Mutating a nanobody against an Erwinia fimbrial protein

The target is a fimbrial protein from Erwinia: MYRYIYFPAPEPIYRLYTEEFVVPVPVECRINNGTLINVPFGNVDSSLLTSSASTSPYHVERALSYKCNTSLSQDIKVVLAAAPAGFSDAVKTSNKDIGVVMLYKNQPVPPNGSYATTLVNGTGSDAVSFSVVKRGGTSPATGPFTGSGTLIISSL

The starting nanobody, numbered sequentially along its chain, is: EVQLVESGGGLVQPGGSLRLSCAASGYSGGFPFMGWYRQAPGKGREFVAAINSGGDTEYADSVKGRFTISRDNSKNTVYLQMNSLRAEDTAVYYCAAARRGESATLYWGQGTQVTVSS

Structure prediction before any mutation:
Amino acid sequence: MYRYIYFPAPEPIYRLYTEEFVVPVPVECRINNGTLINVPFGNVDSSLLTSSASTSPYHVERALSYKCNTSLSQDIKVVLAAAPAGFSDAVKTSNKDIGVVMLYKNQPVPPNGSYATTLVNGTGSDAVSFSVVKRGGTSPATGPFTGSGTLIISSL
Amino acid sequence: EVQLVESGGGLVQPGGSLRLSCAASGYSGGFPFMGWYRQAPGKGREFVAAINSGGDTEYADSVKGRFTISRDNSKNTVYLQMNSLRAEDTAVYYCAAARRGESATLYWGQGTQVTVSS
């Protein structure tokens, strides 16, 4: 079972949703207790954007915590389910020339890509970051933008 | 608080060279982003070049091949080597830096004037 909480924002924001992973034995895992992870960027000046996440001036960090109702230790993967922007390994936003890149250990996680991590006694933690990028060679339109994605825990 | 101080601007003939410097102080955690922006009279501020702490770079198309960004992490200083300068490069050049954190925060220098005229 999983839960979405979506809030419209008046400013550029990326929303990261979480989803419970359920196996045939009733094991439940949650990311950040199943809460919505808001990633507001504040005022994003489109004239300041770069095309690569690694050199973006707009970069924010979020902690992830994983907790399952079991004491098993195991390797897992976390999948970023999201619509691709079509450039720079970015998630699509409401602005066709602006994307948001999630990074794990400073490496882009492309839309519908994943990273591997480890549970120890049914728990784990990671840090991820988010960068705002533009489609290369464009001057993105001004105004608010929004984007979203879902993190899904799965077995390797 | 974070402070950025630019230097190295001036008047130069077309085809000439300048080297800009920007020293950052007031934060010991380093800067994952440092970059240069410029603003010509009557125009908006535009991206010129960026460099991360690992040395990866990005350039605006208008300056590729002519400008080189570099940094010295031990001094928290970023440089812009500007070669083959043109009249359209005339602008105030601003240094920018960002630190890591849960919020996006950009810090700006006061700017240094670059004038390219014959």

Every structure and binding effect described here is computed, and none has been measured.

1. What happens if the binder's CDR3 loop changes from E to Y at position 102? Prediction: the mutation is expected to reduce affinity. Both residues hydrogen bond to target R62 through their backbone. The tyrosine also packs against R62, and binder A98 gains contact with target P57, so the contacts do not explain the decline. The starting sequence remains the working design.

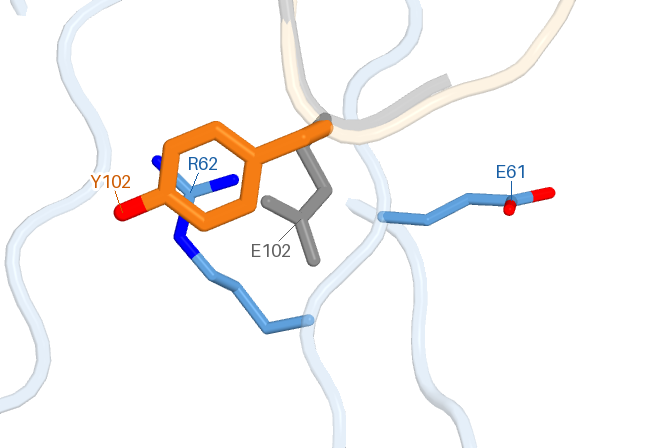
E to Y at position 102 beside target E61 and R62, with the old side chain gray, the new one orange and the target's residues blue. Only one of the repeated predictions is pictured each time, with dashes for its possible hydrogen bonds; a bond that most other predictions lack is treated as absent in the text.

2. What about two CDR3 mutations together, G to P at position 101 and S to M at position 103? Prediction: modelled binding is much weaker. In the working design, G101 makes a backbone-to-backbone hydrogen bond with target E61, and S103 grazes target H59 and V60. The mutant cannot be placed reliably on the target. Proline restricts the backbone and lacks an amide hydrogen, which might disturb that pairing, but either mutation could be responsible.

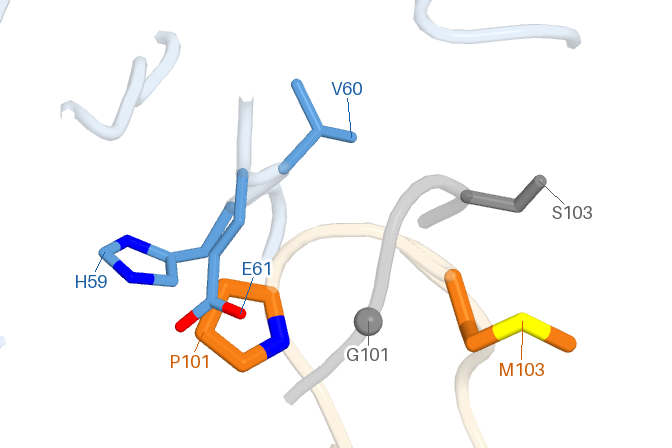
G to P at position 101 and S to M at position 103, overlaid on the earlier pose near target H59, V60 and E61.

3. How does CDR2 respond to A to N at position 50 with T to S at position 57? Prediction: the pair is expected to reduce affinity sharply. Both original residues lightly touch target T55, and A50 also brushes target T50. No dependable complex emerges for this design. Asparagine may crowd a space that suits alanine, though its effect cannot be separated from the serine's.

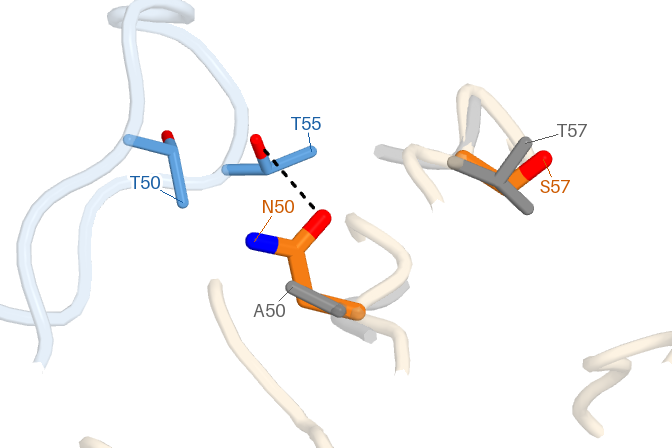
A to N at position 50 and T to S at position 57, with target T50 and T55.

4. Suppose the only mutation is S to E at position 103: what follows? Prediction: computed binding is greatly reduced. The small serine sits at the edge of target H59 and V60, and with glutamate the binding arrangement becomes uncertain. A longer, charged side chain may be hard to accommodate beside this target strand.

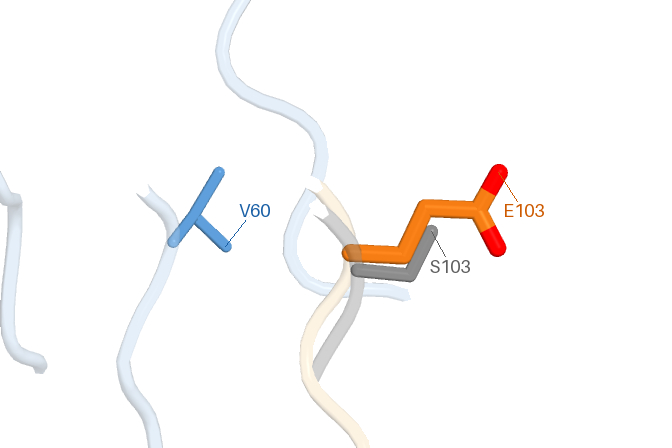
S to E at position 103, next to target V60.

5. What comes of D to Q at position 56, in CDR2, combined with G to R at position 101? Prediction: modelled binding is far weaker. Binder D56 only skims target S54 and T55, while G101 pairs with the backbone of target E61. The mutant has no trustworthy placement from which to read new contacts. Losing glycine's flexibility is a possible cause, but this design does not isolate it.

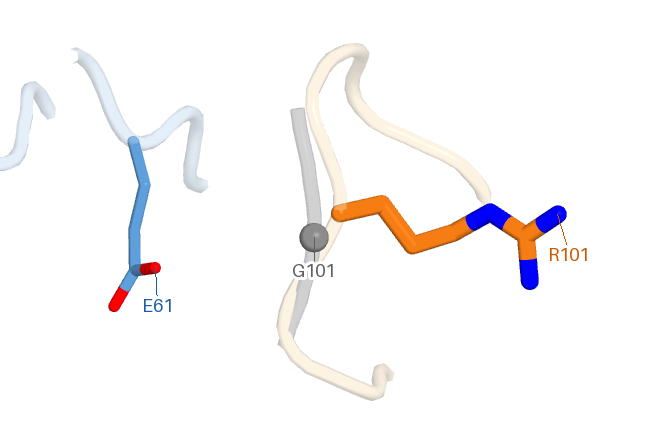
G to R at position 101, beside target E61.

6. Does A to V at position 104, in CDR3, make a difference? Prediction: it is expected to enhance affinity. Alanine scarcely reaches target F41, Y58, H59 and V60, whereas valine packs against the aromatic residues F41 and Y58. Its two extra methyl groups probably cover hydrophobic surface that alanine leaves open. Binder A50 also settles against target T55. V104 enters the working design.

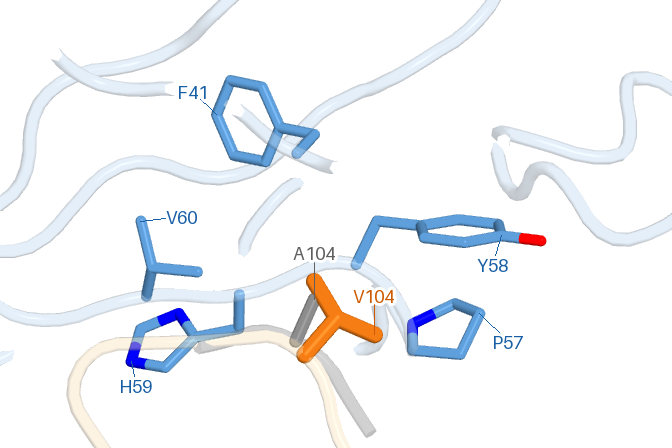
A to V at position 104, among target F41, P57, Y58, H59 and V60.

7. Further along CDR3, what does L to V at position 106 do? Prediction: a large reduction in affinity is expected. Leucine rests against target P57, which the shorter valine hardly reaches. Binder R100 also loses its packing and salt bridge with target E61 and contacts target H59 instead. Leucine's length may help seat the whole loop, and L106 stays.

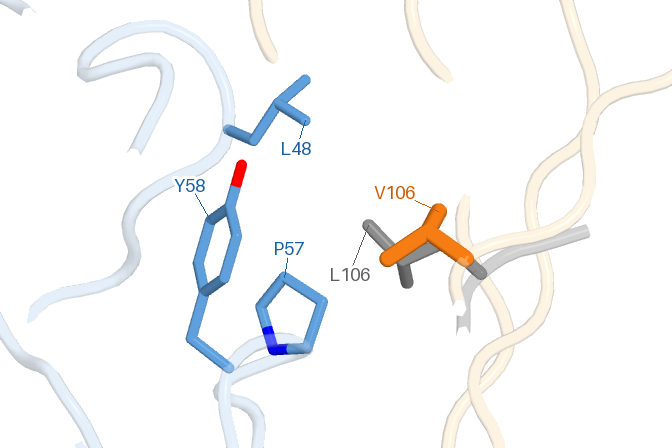
L to V at position 106, with target L48, P57 and Y58.

8. How does the binder take A to P at position 50? Prediction: modelled binding is reduced. Proline keeps alanine's contact with target T55, and binder D56 and R100 gain packing against target S54 and H59, respectively. However, framework Y37 loses its hydrogen bond to the backbone of target L48, framework F47 comes away from target T50, and binder E58 stops packing against target S51. The rigid ring seems to unsettle its neighbours, and it is not kept.

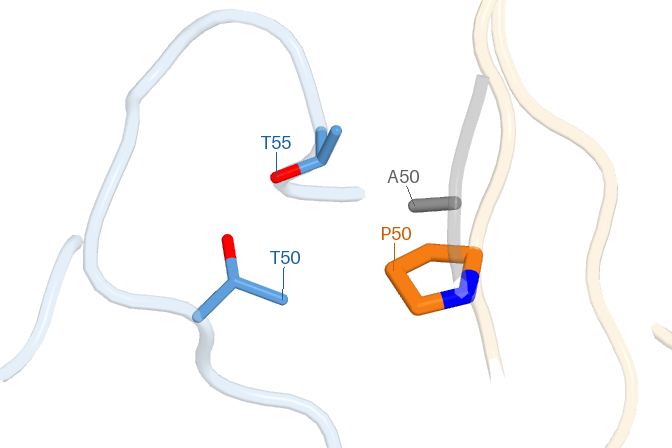
A to P at position 50, beside target T50 and T55.

9. What is the effect of N to S at position 52, in CDR2? Prediction: computed binding is improved. Asparagine hydrogen bonds to the backbone of target S54, while serine simply packs against that residue. Meanwhile, binder D56 gains both a hydrogen bond and packing with S54. The smaller side chain plausibly lets its neighbour approach, so giving up one bond can benefit the loop as a whole. S52 joins V104 in the working design.

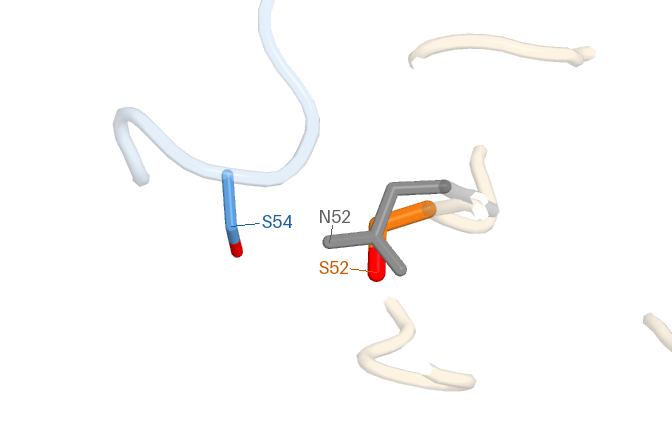
N to S at position 52, next to target S54.

10. With binder S52 in place, how does A to P at position 50 fare? Prediction: modelled binding is much weaker. Proline packs against target T50 as well as T55, and binder R100 gains contact with target H59. Yet binder Y37 again loses its bond to target L48, and binder E58 loses hydrogen bonds to target T55 and the backbone of target S52. The added packing apparently cannot pay for these polar contacts, so A50 remains.

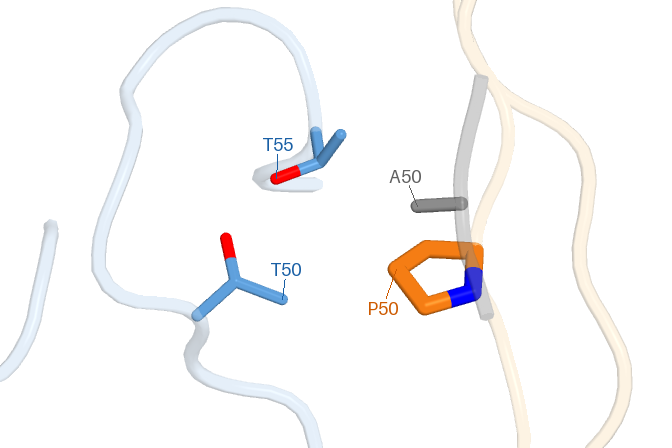
A to P at position 50 in the binder carrying S52, with target T50 and T55.

11. What if P to R at position 32, in CDR1, accompanies E to Y at position 102? Prediction: together they are expected to enhance affinity. Proline only brushes target S54. Arginine hydrogen bonds to the backbones of target A53 and S56, bonds to target H59 and S131, and packs against H59, as suits a long side chain with several hydrogen bond donors. Y102 keeps the backbone bond to target R62 and adds packing. Since that mutation alone is predicted to be damaging in design 1, arginine is the likelier source of the gain, although it is never tested alone. Both are carried forward.

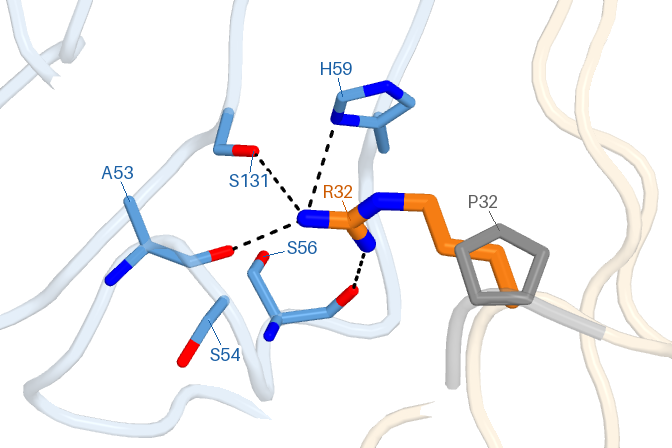
P to R at position 32, with target A53, S54, S56, H59 and S131.

12. What results from I to F at position 51, in CDR2, plus L to F at position 106? Prediction: computed binding is sharply reduced. I51 has a marginal contact with target T55, and F51 has no consistent contact at all. F106 meets target P57 as leucine does. Binder E58, however, loses its hydrogen bonds and packing with target S51. Either bulky ring might shift the binder, and neither is retained.

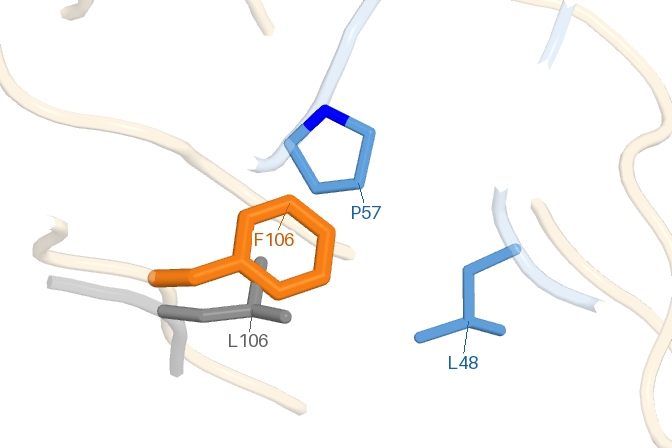
L to F at position 106, near target L48 and P57.

13. What does a charge reversal in CDR2, E to K at position 58, bring? Prediction: it is expected to reduce affinity severely. Glutamate packs against target T50, S51 and T55, and hydrogen bonds to S51, T55 and the backbones of target S51 and S52. With lysine, no convincing bound arrangement is found. Its charged amine cannot accept hydrogen bonds as a carboxylate does, which probably undoes this network. E58 stays.

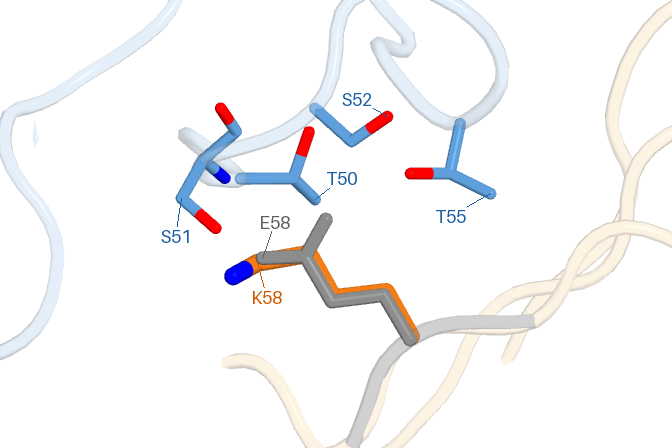
E to K at position 58, overlaid on the earlier pose with target T50, S51, S52 and T55.

14. Does removing a hydroxyl, through Y to F at position 102, matter? Prediction: modelled binding is essentially unchanged. Both residues pack against target R62 and hydrogen bond to it through their backbone, suggesting that the hydroxyl contributes little. The working design keeps Y102.

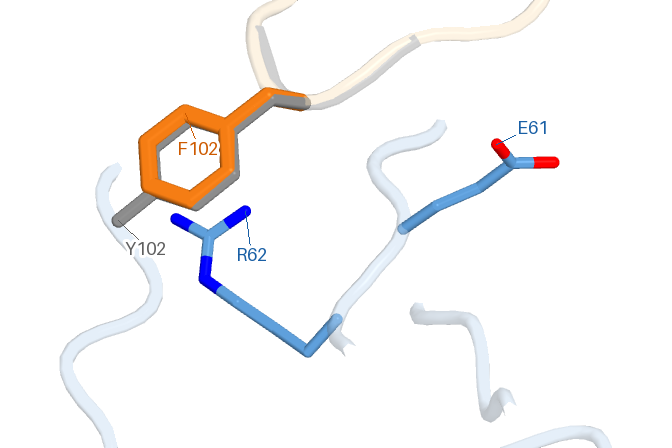
Y to F at position 102, beside target E61 and R62.

15. How does G to L at position 101 play out? Prediction: computed binding is weaker. The backbone bond with target E61 survives, and binder R100 gains a hydrogen bond to target N106, so the contacts do not account for the loss. Glycine may allow a loop shape that other residues adopt less easily. G101 is retained.

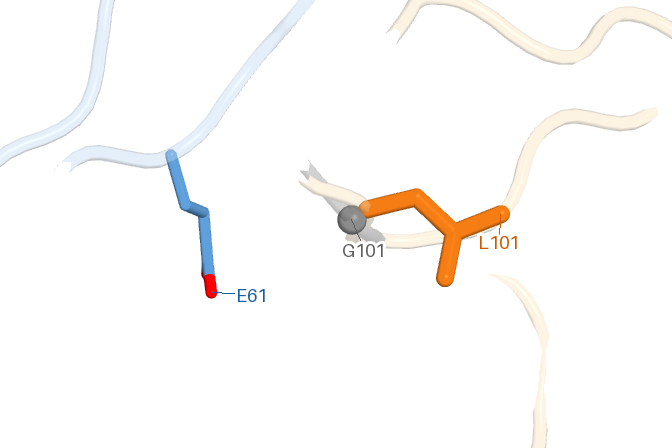
G to L at position 101, next to target E61.

The best overall is design 11, whose predicted binding is much stronger than the starting nanobody's and whose interface is modelled with confidence. It carries P to R at position 32, N to S at position 52, E to Y at position 102 and A to V at position 104.

Its sequence is: EVQLVESGGGLVQPGGSLRLSCAASGYSGGFRFMGWYRQAPGKGREFVAAISSGGDTEYADSVKGRFTISRDNSKNTVYLQMNSLRAEDTAVYYCAAARRGYSVTLYWGQGTQVTVSS

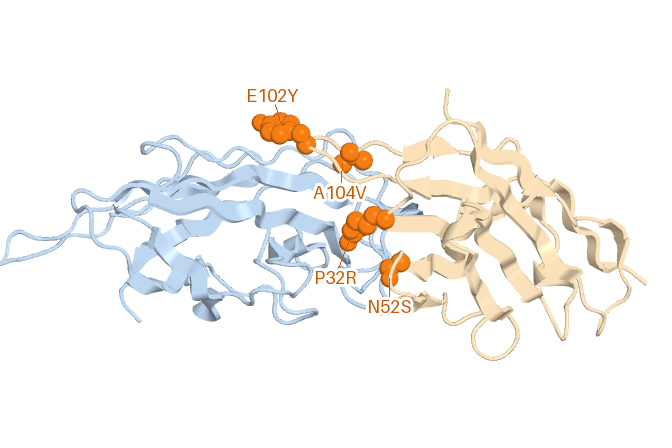
The final complex, with the target pale blue, the binder pale orange and side chains that differ from the start as orange spheres.

What, then, does this target want from a binder? Along the target loop from T50 to P57, rich in serine and threonine, the predictions favor hydrogen bonding groups: glutamate at binder position 58, aspartate at 56 and probably arginine at 32. Small residues at 50 and 52 suit the space alongside them, while binder F33 and F47 supply aromatic packing. Framework Y37 and W108 meet target L48, and framework R45 bonds to target S47.

In CDR3, the predictions favor valine at 104 against target F41 and Y58, leucine at 106 against target P57, and arginine at 100 with glycine at 101 to engage target E61. At position 102, tyrosine and phenylalanine serve about equally beside target R62. The predictions argue against proline at binder position 50, lysine at 58, glutamate at 103, valine at 106 and replacing the glycine at 101.